The target is a DUF222 domain-containing protein from Actinomycetota, and the sequence used may represent one domain of it. The binder is a helical minibinder of 64 residues.

Target sequence: MSRPAPPSGAAPPAQAFTSDGEVIDLPPLAREICARYRSEFPDEEERYGPVGIEWCLHDNQYLLAWAIQDARDATVVLSDQAVWLAGILKARDFPVARLARNLEIASEVVRSSPALRELADSTSEHLAASAVTVAALP

Starting binder sequence: SEEDKLAAQALALISQLRSAFGDKEEIRKIYKFAQEQFSKLGGEKAEKYFYAVSNEVQKLLSAN

Modelled complex:
Amino acid sequence: MSRPAPPSGAAPPAQAFTSDGEVIDLPPLAREICARYRSEFPDEEERYGPVGIEWCLHDNQYLLAWAIQDARDATVVLSDQAVWLAGILKARDFPVARLARNLEIASEVVRSSPALRELADSTSEHLAASAVTVAALP
Amino acid sequence: SEEDKLAAQALALISQLRSAFGDKEEIRKIYKFAQEQFSKLGGEKAEKYFYAVSNEVQKLLSAN
């Protein structure tokens, strides 16, 4: 989606956990987010192809993990991570507004997903708030 | 080399995180510090090493 290669030695998280320890599989959620995102931005599919899909999944697995942890106990603050990622994308001349839209899509996917159980509403709210924060960046 | 310095810094922060296992407030402080340090560098290197640090934080928080 935005970078030529993923970070070395840093596979994205594949799982997160509810407050009572039930597993949330992140790749299926990231696949849904990326399917919707890429349908809204077809130039990315044509320009980047399968490598762009891999980066979209990578980034969204991190965004989901950060959002879920933020919803649980704020040890990780999602908006701080989203602003940092926006800075990376801006430095590479990628439109930051697309990250904001990605976060909105992620919020919608999470809100309707049974996988997050009781965390769905709070995780969705963190994602939506981060989208607003990113959209407001200069 | 500049990349060697960044890799060493990331490894040092990962070591500090491991020592902070079970202490969420200390983990939060180390993570915030890492974010501040790597955000100043910009670009591909900052992304690589911050994701490595972020991955370690997720592992430590999941082990509870």

The site on the target is largely helical, comprising W55, H58, D59, Y62, A65, W66, Q69, R72, D80, Q81, W84, L85, I88 and R92. It also takes in strand residue F17 and loop residues S8, A10, A11, P13 and D73 to V76.

All structures, and the effects of all substitutions, are computational predictions rather than measurements. Each step modifies the current lead, the best design so far, and is compared with it. The first lead is the starting binder, which the model cannot place on the target with confidence.

## Step 1: R28S

The R28S variant is predicted to do essentially nothing to binding. It replaces a long, positively charged side chain in binder helix 2 with a small polar one. Neither design docks reliably, so no contacts can be compared, and R28 stays.

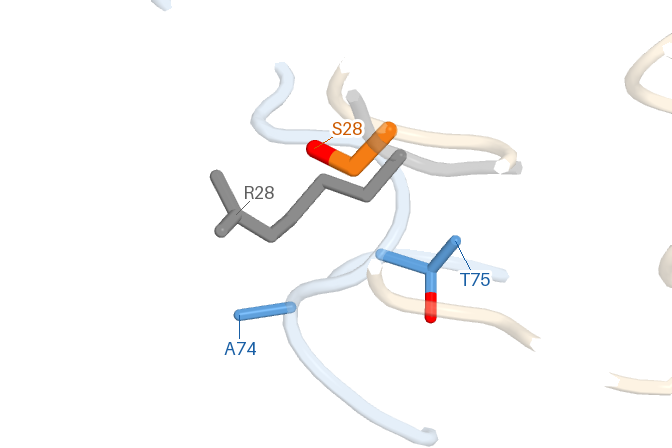
R28S near target A74 and T75, with the old side chain in gray, the new one in orange and target residues in blue. Dashes in these pictures mark polar contacts in a single prediction; the text follows the consensus of the predictions, so the two can differ.

## Step 2: E47M

E47M, in binder helix 3, produces weaker predicted binding. A carboxylate gives way to an uncharged, hydrophobic side chain, but the placement of the binder is uncertain both before and after, so contacts cannot explain the decline. E47 is retained.

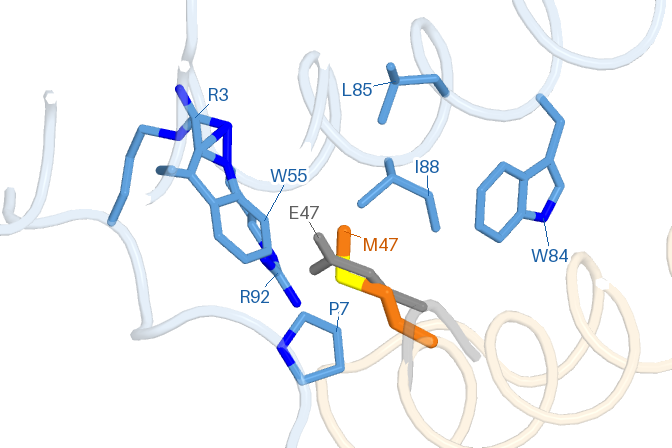
E47M with nearby target residues, including W55, W84 and R92.

## Step 3: Q35M

The Q35M variant is predicted to bind more strongly. The binder now adopts a well-defined position, with M35 of helix 2 lying against target D80, Q81 and W84. A flexible, nonpolar methionine plausibly covers the tryptophan ring and the neighboring side-chain carbons better than a polar glutamine can. This variant becomes the current lead.

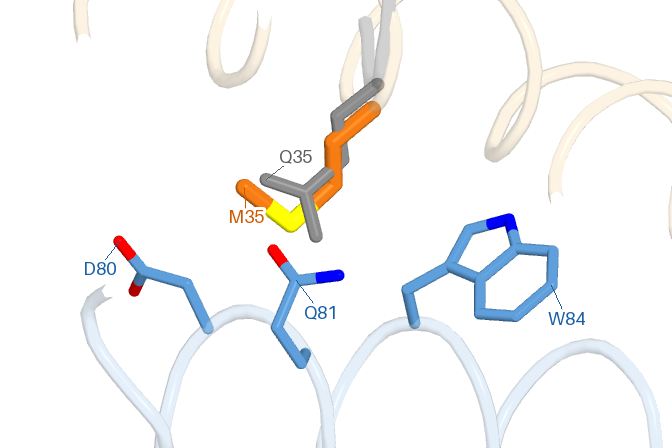
Q35M beside target D80, Q81 and W84.

## Step 4: F38W

If F38W is introduced into binder helix 2, binding is expected to weaken greatly. F38 only grazes target W84, and with tryptophan in its place the model no longer settles on a binding mode. The larger ring system may crowd the interface or disturb the binder's own packing. F38 is kept.

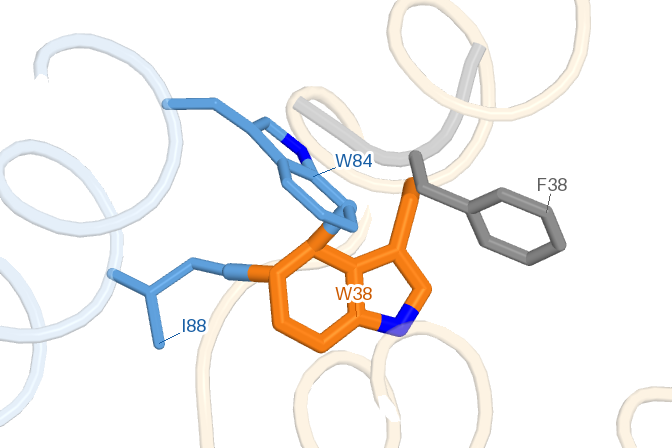
F38W near target W84 and I88.

## Step 5: L61F

Relative to the current lead, L61F sharply reduces predicted binding. Binder L61, in helix 3, rests against target Q69 and T75, whereas the variant cannot be positioned reliably. This polar edge of the site may accommodate a leucine but not a larger, rigid ring. The substitution is discarded.

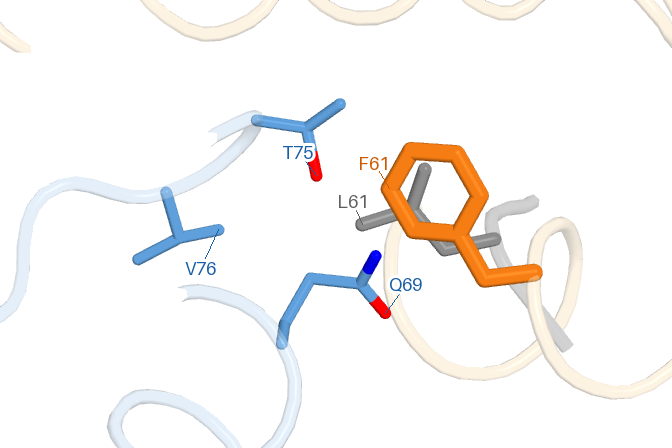
L61F next to target Q69, T75 and V76.

## Step 6: Q58F

Q58F produces much tighter predicted binding. The original glutamine in binder helix 3 only brushes target P13, A65, W66 and V76, while the phenylalanine nestles against target P13, Y62, A65 and W66. These residues form a largely nonpolar, aromatic-lined pocket, which a phenyl ring appears to fill well.

The gain comes even though binder M35 loses contact with target Q81 and binder Y51 loses a hydrogen bond to target D59. The variant, carrying Q35M/Q58F, becomes the current lead.

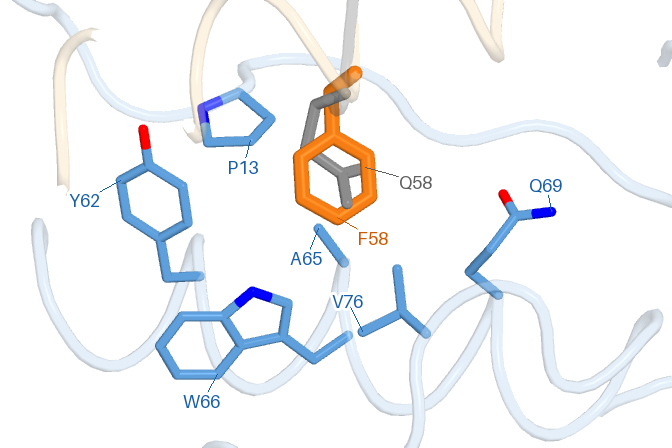
Q58F among target P13, Y62, A65, W66, Q69 and V76.

## Step 7: S54F

The S54F variant is expected to bind less strongly. Binder S54, in helix 3, contacts target Y62, and phenylalanine extends that contact to target A65, W66 and V76. Binder M35 and F50 also come against target Q81, and binder K24 moves away from the like-charged target R72.

However, the hydrogen bond from binder Y31 shifts from target W66 to Q81, and the salt bridge between binder K32 and target D80 breaks. The added bulk may push the binder out of its preferred fit, outweighing the new contacts. S54 remains.

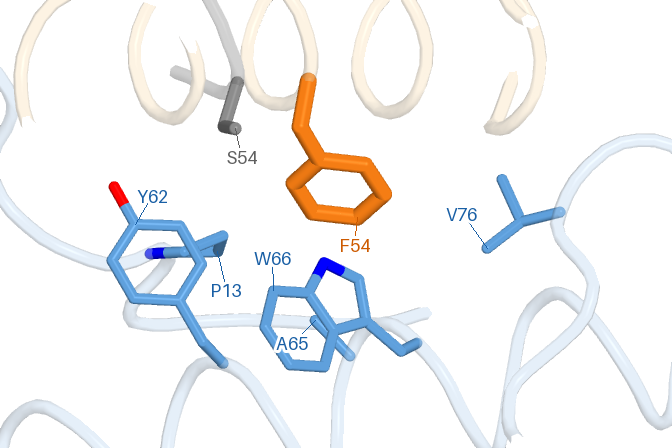
S54F with target P13, Y62, A65, W66 and V76.

## Step 8: Y51K

If Y51K is introduced, binding is predicted to become far weaker. Binder Y51, in helix 3, sits among target H58, Y62, W66 and W84, and its backbone hydrogen-bonds to target Y62. With lysine, no dependable complex emerges. A slender, charged side chain is presumably a poor replacement for a broad ring in this aromatic cluster. Y51 is retained.

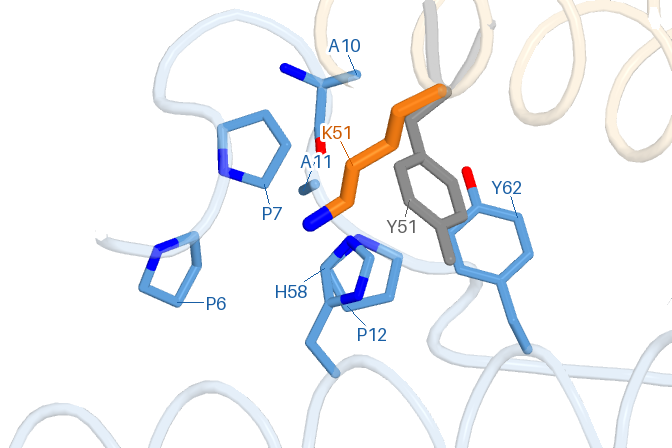
Y51K laid onto the earlier design's pose, near target P7, A10, H58 and Y62.

## Step 9: I27Q/F58M

The I27Q/F58M variant greatly reduces predicted binding. In the current lead, I27 of helix 2 makes only glancing contact with target T75, while F58 occupies the pocket beside target Y62 and W66. The variant has no well-defined placement. Removing the ring is a plausible cause, but a polar residue at position 27 could also unsettle the binder, and the effects cannot be separated. Neither substitution is kept.

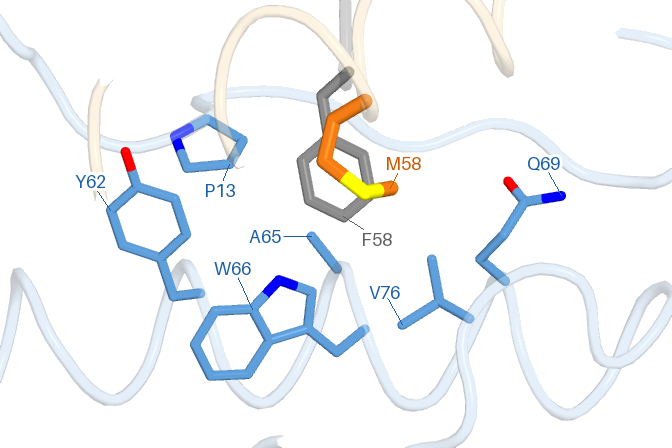
F58M among target P13, Y62, A65 and W66.

## Step 10: F58I

F58I produces much weaker predicted binding. Isoleucine in binder helix 3 still meets target P13 and A65 but no longer reaches Y62 or W66. Binder Y31 switches its hydrogen bond from target W66 to Q81, binder S54 trades contact with target Y62 for a hydrogen bond to W66, and binder K32 loses its salt bridge to target D80.

Hydrophobicity alone therefore seems insufficient here, and the pocket probably needs the reach and flat face of a ring. F58 stays.

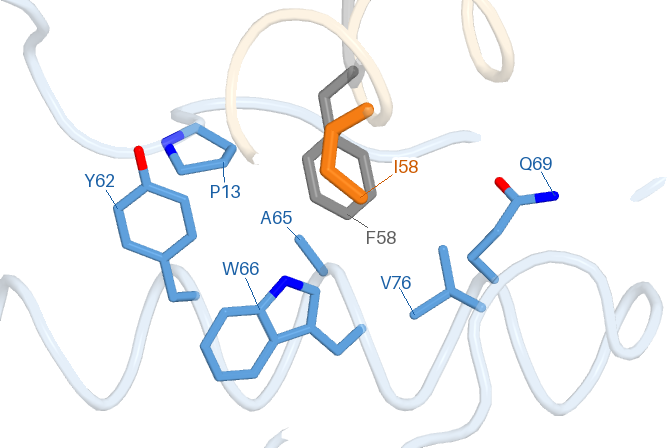
F58I with target P13, Y62, A65 and W66.

## Step 11: Y31L

The Y31L variant is predicted to bind far less strongly. Binder Y31, in helix 2, hydrogen-bonds to target W66 and lies against V76 and Q81. Leucine has neither the hydroxyl nor the ring, and the model becomes unsure where the binder sits. Tyrosine's combination of polar and nonpolar contacts appears to matter, and it is retained.

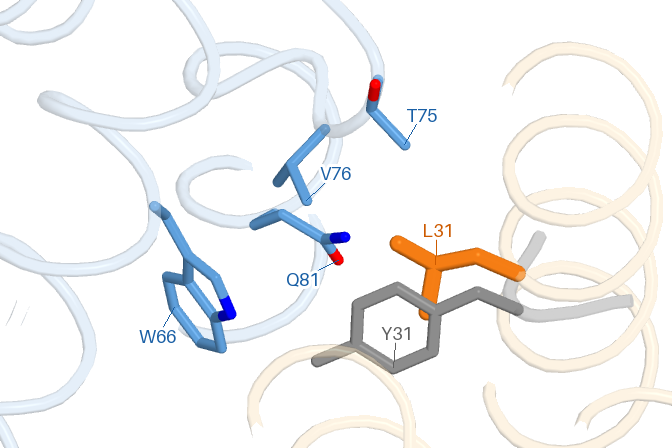
Y31L near target W66, T75, V76 and Q81.

## Step 12: F50Y/S62A

If F50Y/S62A is introduced into binder helix 3, binding is expected to improve. Y50 preserves the phenylalanine's contact with target W84 and adds a hydrogen bond to target Q81. Binder A62 touches target F17, as the serine did, but offers that ring a wholly nonpolar side chain and generally favors helix formation.

Either change could contribute, and neither is tested alone. Both are carried into the new current lead, Q35M/F50Y/Q58F/S62A.

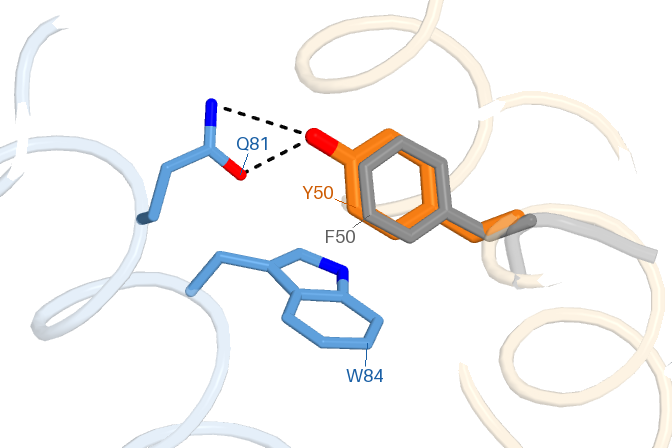
F50Y beside target Q81 and W84.

## Step 13: S54F

Made on the updated lead, S54F strongly reduces predicted binding. The ring again contacts target Y62, A65, W66 and V76, where serine met only Y62. Binder N55 gains packing and a hydrogen bond with target Y62, and binder K24 again moves away from target R72.

As in step 7, binder Y31 exchanges its hydrogen bond to target W66 for one to Q81, and this time the backbone of binder Y51 also loses its bond to target Y62. The repeated decline suggests that a ring here displaces better interactions. S54 is kept.

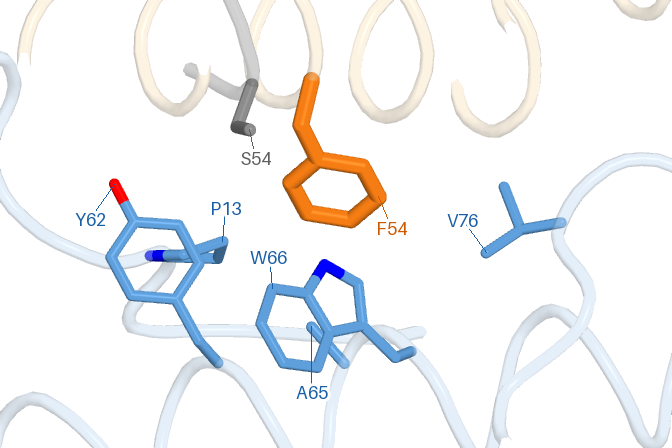
S54F near target Y62, A65, W66 and V76.

## Step 14: Y31R/M35L

Y31R/M35L, in binder helix 2, produces far weaker predicted binding. R31 keeps contact with target V76 and hydrogen-bonds to Q81, but lacks the tyrosine's bond to W66. L35 touches target D80 and W84, as methionine did, and both it and binder Y50 now rest against target Q81.

Elsewhere, binder K32, S54 and N55 lose their respective contacts with target D80, Y62 and A10. The loss of tyrosine would be consistent with step 11, although the leucine may share responsibility. The current lead is unchanged.

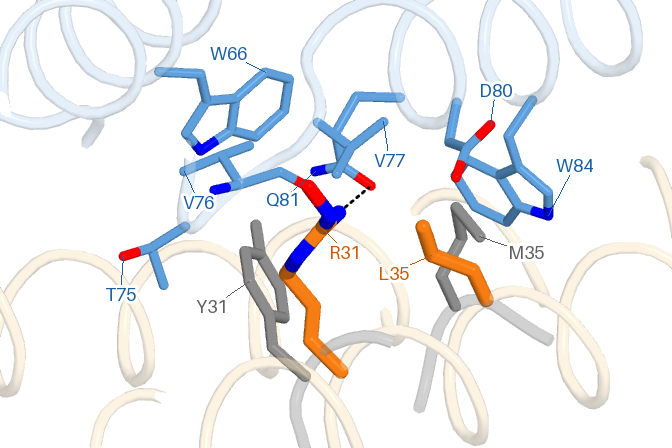
Y31R/M35L with target W66, V76, D80, Q81 and W84.

## Step 15: S19K

The S19K variant is expected to bind about as strongly as the current lead. Neither serine nor lysine at this position in binder helix 1 makes a persistent contact with the target, which likely explains the tolerance. Binder Y51 gains a contact with target P7, without evident benefit. The substitution is not carried forward.

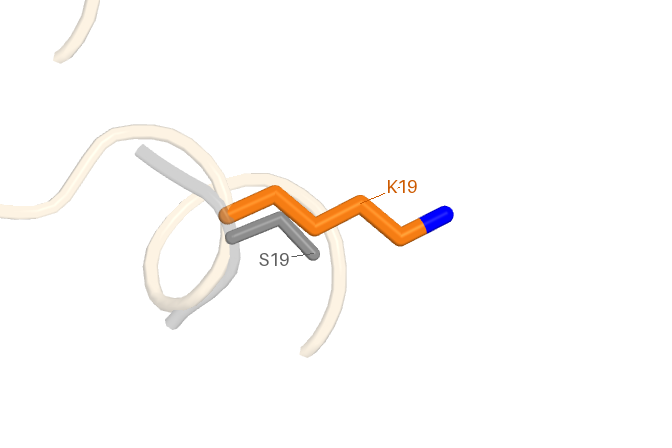
S19K, with no target residue close enough to be drawn.

## Step 16: Y31R/S54F

If Y31R/S54F is introduced, binding is predicted to weaken markedly. The pair removes the tyrosine that engages target W66, V76 and Q81 and enlarges the serine beside target Y62, leaving no trustworthy model of the complex. S54F is already unfavorable alone, so this step says little about arginine itself. Both substitutions are dropped.

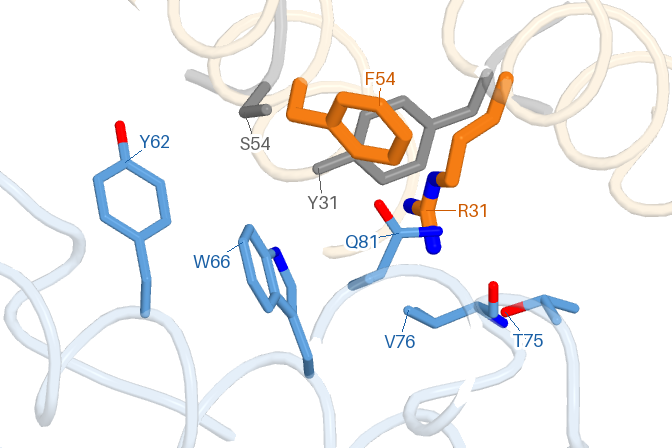
Y31R/S54F near target Y62, W66, T75, V76 and Q81.

## Step 17: Y51M

Y51M greatly reduces predicted binding. The tyrosine's contacts with target H58, Y62, W66 and W84 give way to an uncertain placement of the whole binder. Because uncharged methionine fares poorly, as lysine does, the missing aromatic side chain is a likelier explanation than charge alone. Y51 stays.

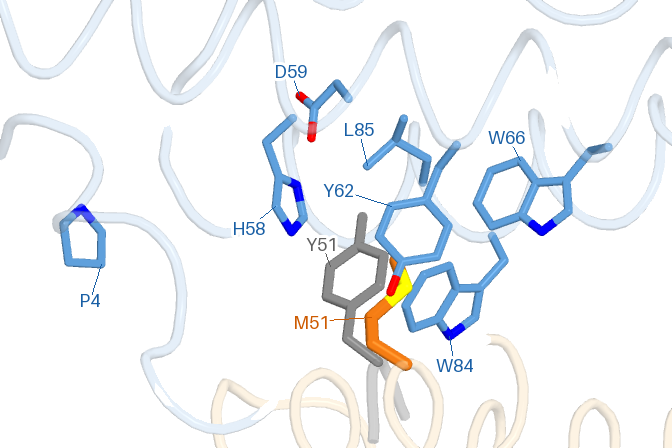
Y51M among target H58, D59, Y62, W66 and W84.

## Step 18: Y31R/A52L

Y31R/A52L produces much weaker predicted binding. Binder R31 contacts target V76 and hydrogen-bonds to the backbone of T75, but forgoes the tyrosine's interactions with W66 and Q81. In binder helix 3, L52 turns the alanine's marginal contact with target A10 into a firmer one. Binder Y50 gains packing with target Q81, and binder S54 a hydrogen bond to target W66.

Against this, binder S54 and F58 both pull away from target Y62, and binder N55 from target A10. Either substitution could cause the shift, though every variant lacking Y31 does poorly. Neither is retained.

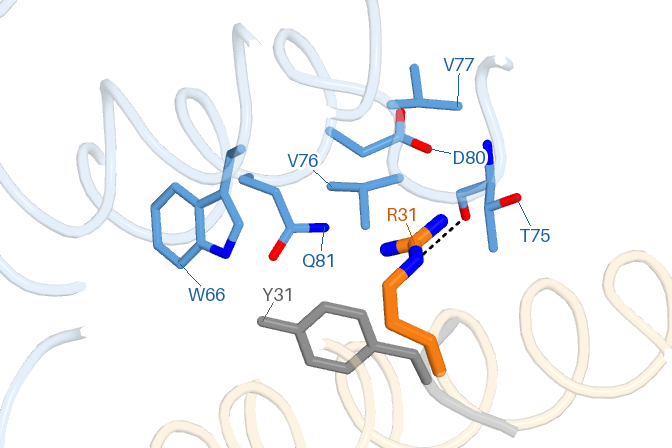
Y31R with target W66, T75, V76 and Q81.

## Final design and requirements of the site

The best design overall is Q35M/F50Y/Q58F/S62A, from step 12. It is predicted to bind far better than the starting binder, with a confidently modelled interface formed by helices 2 and 3.

Final binder sequence: SEEDKLAAQALALISQLRSAFGDKEEIRKIYKFAMEQFSKLGGEKAEKYYYAVSNEVFKLLAAN

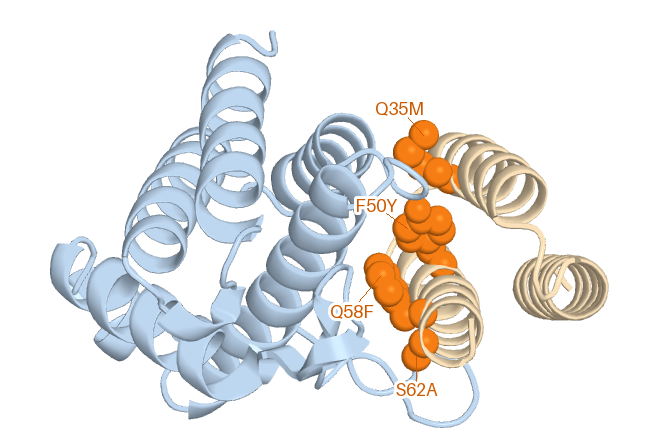
The whole final complex, with the target in pale blue, the binder in pale orange and side chains that differ from the start as orange spheres.

The predictions favor aromatic side chains at the center of this interface. Binder position 58 prefers phenylalanine in the pocket formed by target P13, Y62, A65 and W66. Position 51 prefers tyrosine amid target H58, Y62, W66 and W84, and position 31 a tyrosine that can hydrogen-bond to target W66. Around target W84, the predictions favor methionine over glutamine at binder position 35. Tyrosine at 50, bonded to target Q81, and alanine at 62, against target F17, are favored as a pair.

At the rim, binder K24, K32 and E47 form modelled salt bridges with target D73, D80 and R92, respectively, although their individual value is not established.

The predictions argue against exchanging the rings at binder positions 31, 51 and 58 for the aliphatic or charged side chains tried. They also disfavor greater bulk at F38, S54 and L61. At position 54 in particular, a small serine is predicted to outperform a ring that touches more of the target.